# Reading a nanobody interface on a DUF6457 protein

The target, a DUF6457 domain-containing protein from Nakamurella: MSTLEDWLTDASAALSLPPGLVTEQVRDDLLDLTRDIAHNVARIAGPLTCYLVGMAVVNGADPAAAVAQLKRLIEQREPSPEAKPTA

The starting nanobody: QVQLQESGGGLVQAGGSLRLSCTASGRTSSILTMGWFRQAPGKEREFVATVYVDFGYTDYADSVKGRFTISRDNAKNTVYLQMNSLKPEDTAVYYCAAKLSRGAGETERKEYWGQGTQVTVSS

Computed backbone of the complex, before any changes:
């Protein structure tokens, strides 16, 4: 049993949310986005941006589409021809 | 493009230990997770362990919890699987796998696999 899965189940219940809102795809996309933000913007912006993604989803956005839009915004902040490593 | 190379497999008696290594090369900065799967003869490949490389979060199959530990050497793009208290049912080919960042225009997340390393646990 995953500690993460247990926590998300408990947190969802505490917030009166249905279980399973954080699918594997949503988890991977948000962590992926957080890493991009930490490397190109600021580490503290990660959790704050994830909050904004949540607000967009409440307003009807598809989570994957919202994450993709923000990744494009981050890419536009990194000018060519000198590419910055994303690690 | 990412290439994965496993090592550390072999023959060991039940109750023994082995440590597997997997080193990534190529465009390693795009790796989101690294992990291990295994496939015994006549069975489907099954998840063993994974780590989110930049977050340190690890996850394990129930069958290996408490016996196996995945860890990462950040400097070498290498993950390890420490396998303790091995049982005959752990006998399998162990595959390293990497799951990558998904770019803004990509519809699928890319995955890369190593060639596998044999682990044989004798009773």

The site is largely helical. Target Asp28, Asp29 and Asp32 form an acidic patch, with hydrophobic Leu31 and basic Arg27 and Arg35 alongside. The binder also reaches the target's N-terminus.

All structures and binding outcomes here are predictions from a modeled interface, not measurements. Each candidate alters the binder and is compared with the baseline, the best design so far. Numbering runs sequentially along each chain rather than following an antibody scheme.

## Contacts across the three loops

Problem: Binder Tyr57 hydrogen-bonds to target Ser2 and rests against Leu4, while binder Lys99 forms salt bridges with target Glu24 and Asp28. Following Tyr57→Ile and Lys99→Gly, how does binding compare with the baseline?

Solution: It is predicted to be far worse, with no reliable docked arrangement. A hydroxyl and a charge disappear together, so neither change can be blamed alone.

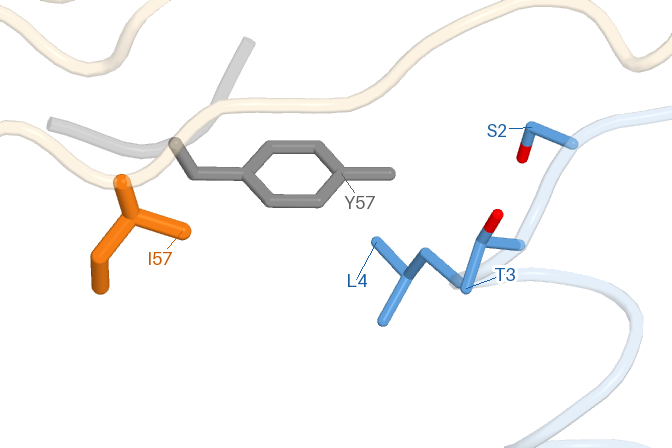
Tyr57→Ile near target Ser2, Thr3 and Leu4, with the old side chain gray, the new one orange and target residues blue. Dashes in these pictures mark polar contacts in a single prediction; the text counts only contacts that most of the models share.

Problem: In CDR2, Tyr52 hydrogen-bonds to target Arg27 and Asp28 and lies against Leu31; its neighbor Val53 grazes target Arg35. Is there any binding benefit from Tyr52→Leu with Val53→Arg?

Solution: Neither benefit nor harm is predicted, and the baseline stays. Leu52 keeps only target Leu31, and Arg53 finds no lasting partner. New contacts elsewhere, including binder Leu32 against target Arg35, may offset the losses.

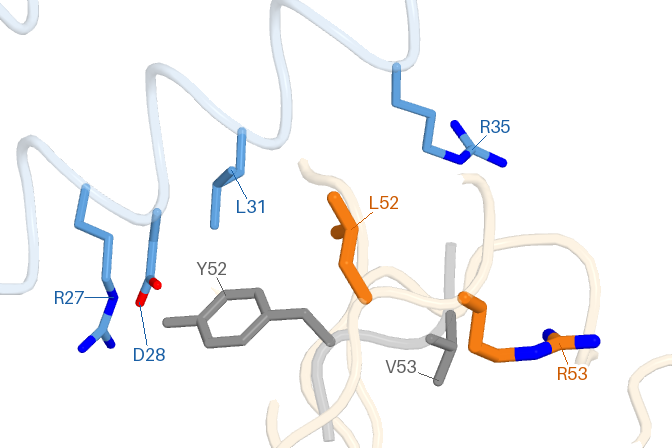
Tyr52→Leu and Val53→Arg with target Arg27, Asp28, Leu31 and Arg35.

Problem: Ala104 in CDR3 lightly brushes target Ala68, Lys71, Arg72 and Glu75. Does Ala104→Leu make the binder stickier?

Solution: No, it is predicted to be less sticky. Leucine does settle against target Lys71 and Arg72, so the contacts leave the decline unexplained. This charged surface may suit a bulky hydrophobic group poorly.

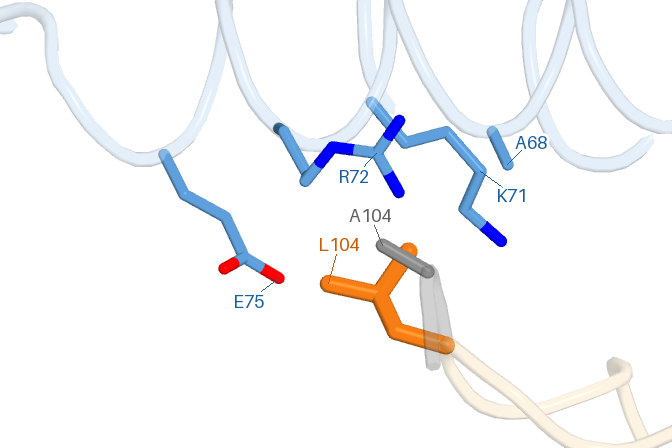
Ala104→Leu beside target Ala68, Lys71, Arg72 and Glu75.

Problem: Leu32 in CDR1 lies against target Asp28 and Asp32. Where does the Leu32→Lys variant land relative to the baseline?

Solution: Far below it in predicted binding, with no dependable placement on the target. The aspartates might seem to invite lysine, but target Arg27 and Arg35 are also close, and leucine's snug packing probably matters more.

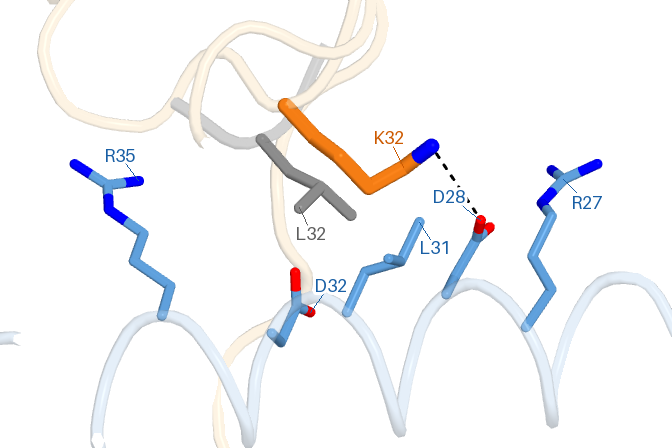
Leu32→Lys among target Arg27, Asp28, Leu31, Asp32 and Arg35.

## The acidic patch and its hydrophobic neighbor

Problem: Lys99 in CDR3 pairs with target Glu24 and Asp28 while sitting near positively charged Arg27. Following Lys99→Arg, how does binding compare?

Solution: It is predicted to be worse. Arginine keeps the bridge to target Asp28 and stays near Arg27 but loses Glu24, and binder Tyr57 loses its bond to target Ser2. The broader charged group may fit less well.

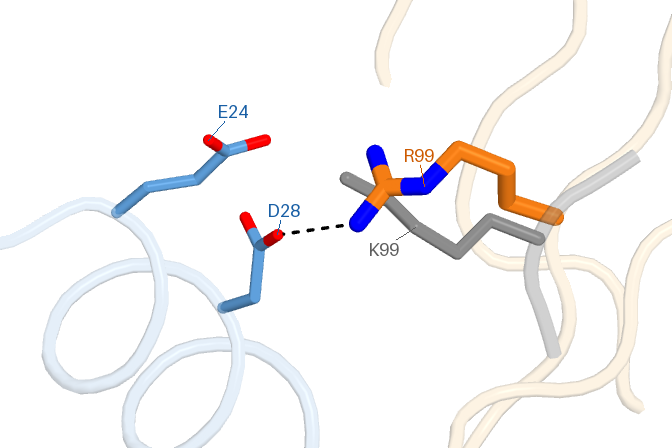
Lys99→Arg with target Glu24 and Asp28.

Problem: In CDR3, Ser101 hydrogen-bonds to target Asp32 and Arg35, and Arg109 forms salt bridges with target Asp29 and Asp32. Do Ser101→Asp and Arg109→Glu bring any benefit?

Solution: None. They are a large predicted liability, leaving no credible complex. Two added negative charges facing the acidic patch probably repel it, though their separate effects are unknown.

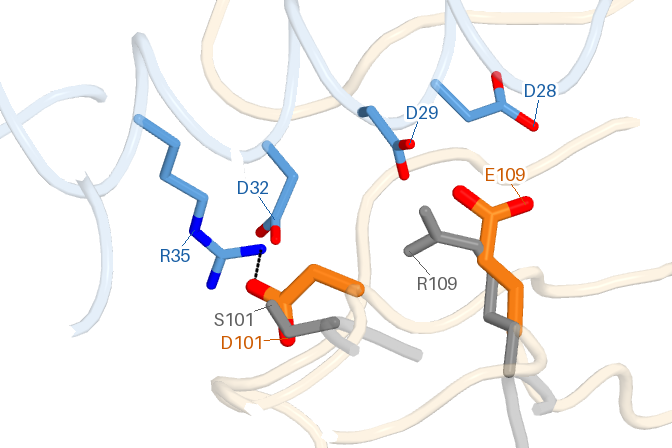
Ser101→Asp and Arg109→Glu with target Asp28, Asp29, Asp32 and Arg35.

Problem: Phe55 in CDR2 rests on target Leu31. Does Phe55→Ile make the binder stickier?

Solution: No, the model makes it less sticky. Isoleucine still meets target Leu31, but hydrogen bonds from binder Tyr57 to target Ser2 and binder Ser101 to target Arg35 vanish. Branching close to the backbone may unsettle the loop.

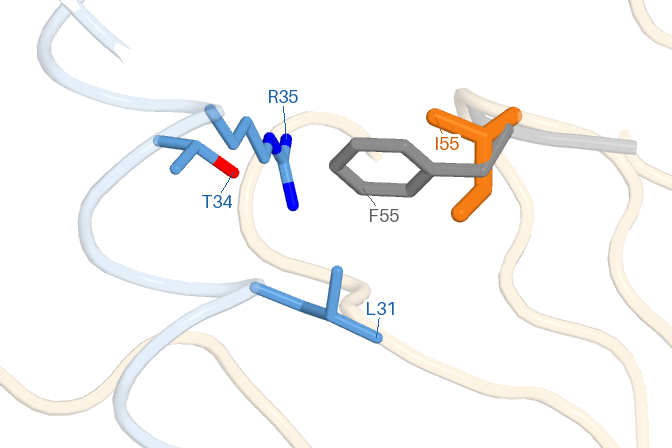
Phe55→Ile near target Leu31, Thr34 and Arg35.

## Between target Leu31 and Glu75

Problem: Arg102 in CDR3 forms a salt bridge with target Asp29 and a backbone hydrogen bond to Asp32. Where does Arg102→Ser land?

Solution: Above the baseline in predicted binding, so it is carried forward. Serine gives up the bridge but bonds to target Asp32 and Lys71 through both backbone and side chain. Binder Ser101, Ala104 and Gly105 gain contacts with target Lys71, Glu75 and Ala68, respectively. Removing a long, positive side chain probably lets the loop approach Lys71.

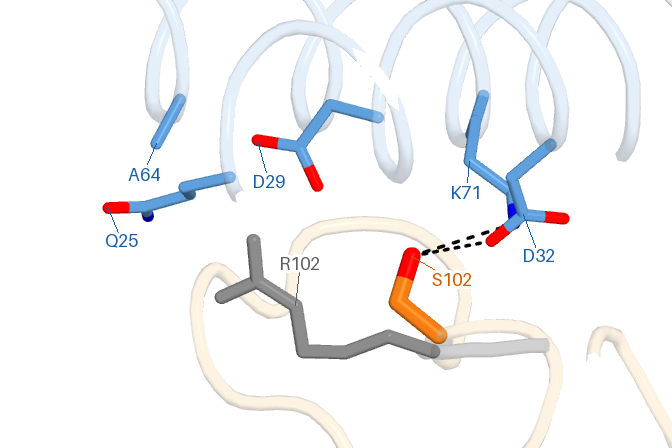
Arg102→Ser with target Asp29, Asp32, Ala64 and Lys71.

Problem: Binder Ser102 now links target Asp32 and Lys71. Following Ser102→Trp, how does binding compare?

Solution: It is predicted to be far worse. Tryptophan keeps the backbone bonds and presses against target Asp29, Ala64 and Ala68, but the side-chain hydrogen bonds go. Binder Ser101 and Ala104 also lose target Lys71 and Glu75, respectively, suggesting that the rigid ring displaces the loop.

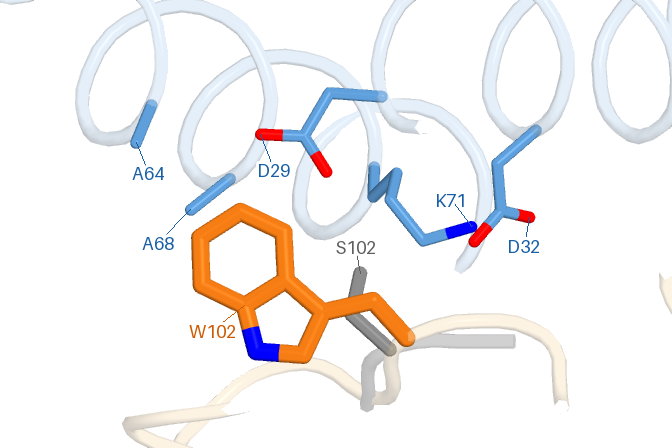
Ser102→Trp among target Asp29, Asp32, Ala64, Ala68 and Lys71.

Problem: Binder Phe55 has its ring against target Leu31. Is there any benefit from Phe55→Leu?

Solution: Yes, a predicted benefit, and this becomes the baseline. The binder shifts: Leu55 nestles against target Thr34 and Arg35, binder Tyr57 covers target Leu31, and the backbone bond to Arg35 passes from binder Ile31 to Ser29. Since isoleucine fares worse here, shape probably matters more than hydrophobicity alone.

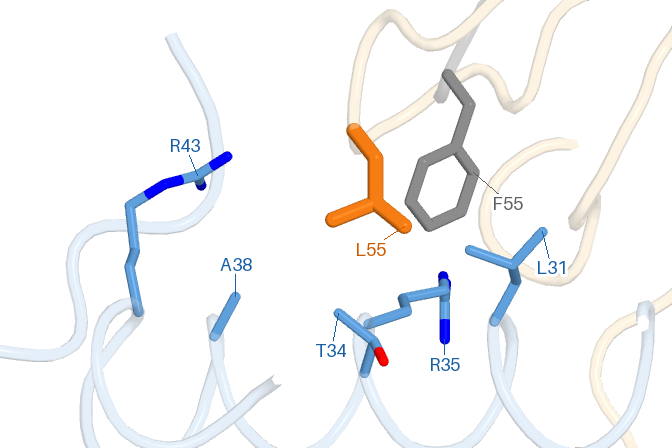
Phe55→Leu with target Leu31, Thr34, Arg35, Ala38 and Arg43.

Problem: Gly103 in CDR3 only skims target Lys71. Does Gly103→Arg make the binder stickier?

Solution: No, it is predicted to be about equally sticky and is not adopted. Arginine also just skims Lys71, apparently lacking a partner for its charge. Binder Ala104 and Thr107 gain contacts with target Glu75 and Ala64, respectively, to no clear advantage.

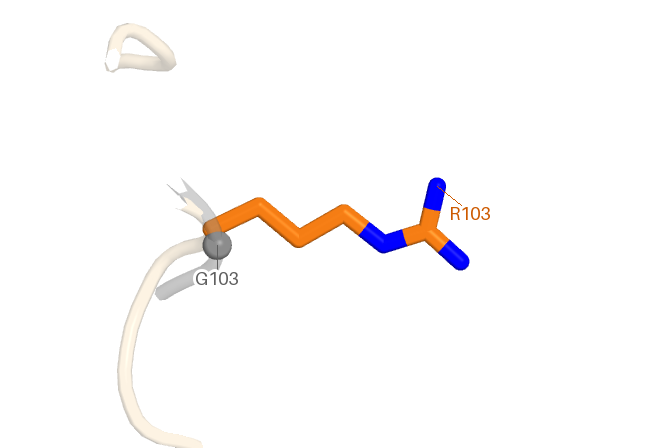
Gly103→Arg, with no target residue near enough to be drawn.

Problem: The backbone of binder Ser102 bonds to target Asp32 and Lys71, while binder Gly103 hardly reaches Lys71. Where does Ser102→Gln with Gly103→Arg land?

Solution: Above the baseline in predicted binding, and both changes are kept. Gln102 retains the backbone bonds, Arg103 forms a salt bridge with target Glu75, and the backbone of binder Ala104 bonds to that glutamate too. Arg103 alone makes little difference, so glutamine may position the loop for it, although Gln102 is never tested alone.

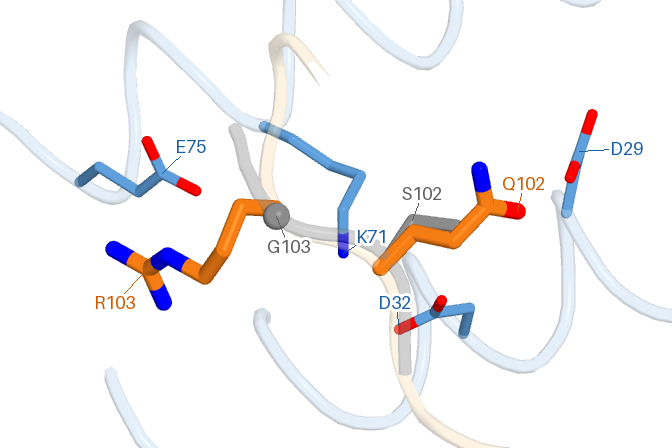
Ser102→Gln and Gly103→Arg with target Asp29, Asp32, Lys71 and Glu75.

## CDR3 along the charged face

Problem: Binder Ser101 bonds to target Asp32 and Arg35, and binder Arg109 bridges target Asp29 and Asp32. Following Ser101→Lys and Arg109→Lys, how does binding compare?

Solution: It is predicted to be far worse, with no trustworthy binding orientation. Positive charge alone seems insufficient. Lys101 may crowd or repel target Arg35, and Lys109 may not span both aspartates, but the effects cannot be separated.

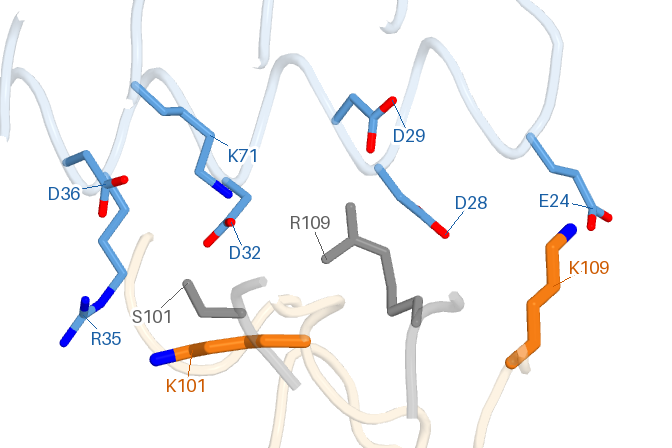
Ser101→Lys and Arg109→Lys with target Asp28, Asp29, Asp32 and Arg35.

Problem: Binder Ala104 sits against target Lys71 and Arg72, its backbone bonded to Glu75, while binder Arg109 grips the acidic patch. Is there any benefit from Ala104→Met with Arg109→Thr?

Solution: None. The pair is a large predicted liability, and neither new residue keeps a stable target contact. Threonine cannot form salt bridges, and methionine may be too bulky; either could contribute.

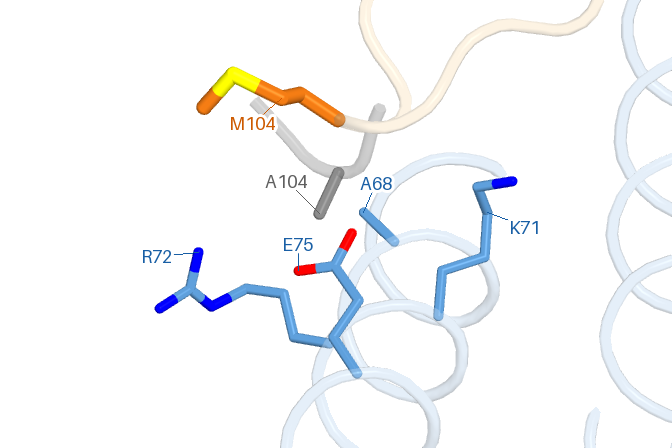
Ala104→Met beside target Ala68, Lys71, Arg72 and Glu75.

Problem: Binder Ser101 bonds to target Asp32 and Arg35, and the backbone of binder Gln102 to target Asp32 and Lys71. Do Ser101→Pro and Gln102→Gly make the binder stickier?

Solution: No, it is predicted to be far less sticky, and its placement becomes uncertain. Proline removes hydrogen-bond donors and glycine adds flexibility, so together they probably disrupt the loop's shape.

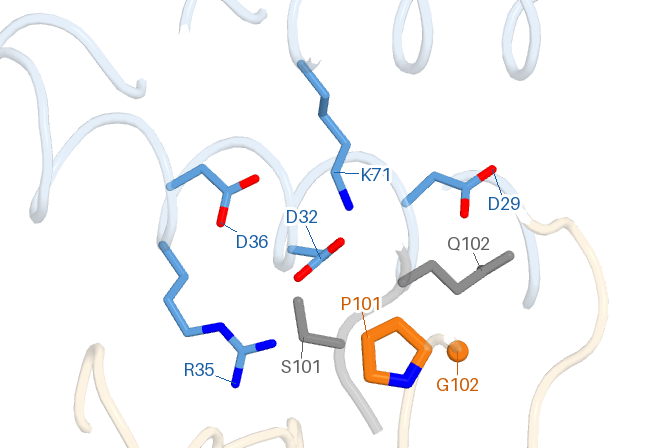
Ser101→Pro and Gln102→Gly with target Asp32, Arg35 and Lys71.

Problem: Binder Lys99 pairs with target Asp28, close to Arg27. Where does Lys99→Trp land?

Solution: Far below the baseline in predicted binding, with no convincing complex. Tryptophan cannot make the salt bridge and probably crowds this spot. Given arginine's result too, the position seems to need both positive charge and a slender shape.

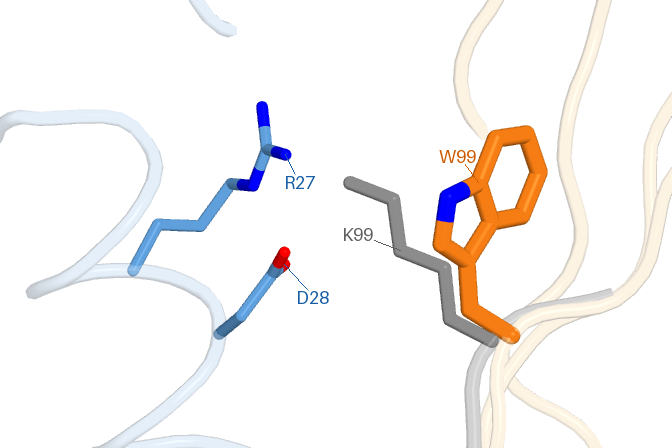
Lys99→Trp with target Arg27 and Asp28.

## The whole interface

The best design carries Phe55→Leu, Arg102→Gln and Gly103→Arg. Its interface is modeled with confidence, and it is predicted to bind far better than the starting nanobody.

Its sequence: QVQLQESGGGLVQAGGSLRLSCTASGRTSSILTMGWFRQAPGKEREFVATVYVDLGYTDYADSVKGRFTISRDNAKNTVYLQMNSLKPEDTAVYYCAAKLSQRAGETERKEYWGQGTQVTVSS

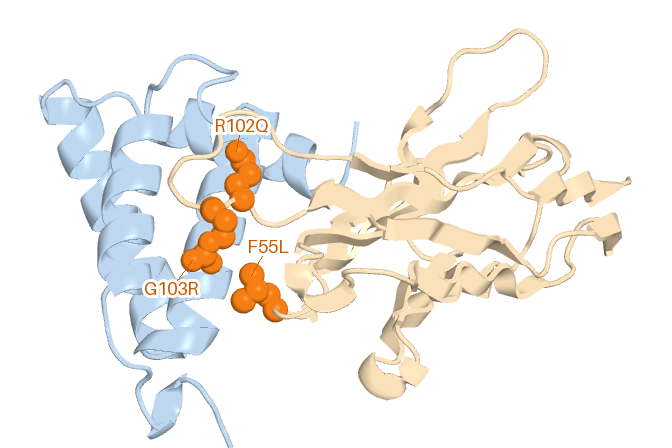
The final complex, with the target pale blue, the binder pale orange and side chains that differ from the start as orange spheres.

The predictions favor a binder that meets the target's acidic patch with Lys99 at Asp28 and Arg109 at Asp29 and Asp32, while a small, polar Ser101 links target Asp32 and Arg35. The evidence for positions 101 and 109 comes only from paired changes.

For packing, they favor leucine at binder position 32, against target Asp32 and Arg35, and at 55, against target Leu31, Thr34 and Arg35. Toward target Lys71 and Glu75, they favor a neutral, polar residue at 102, ideally glutamine paired with Arg103, and a small Ala104.

They argue against lysine at 32, isoleucine at 55, replacing Lys99, a large ring at 102, hydrophobic bulk at 104, and acidic side chains facing the target's aspartates.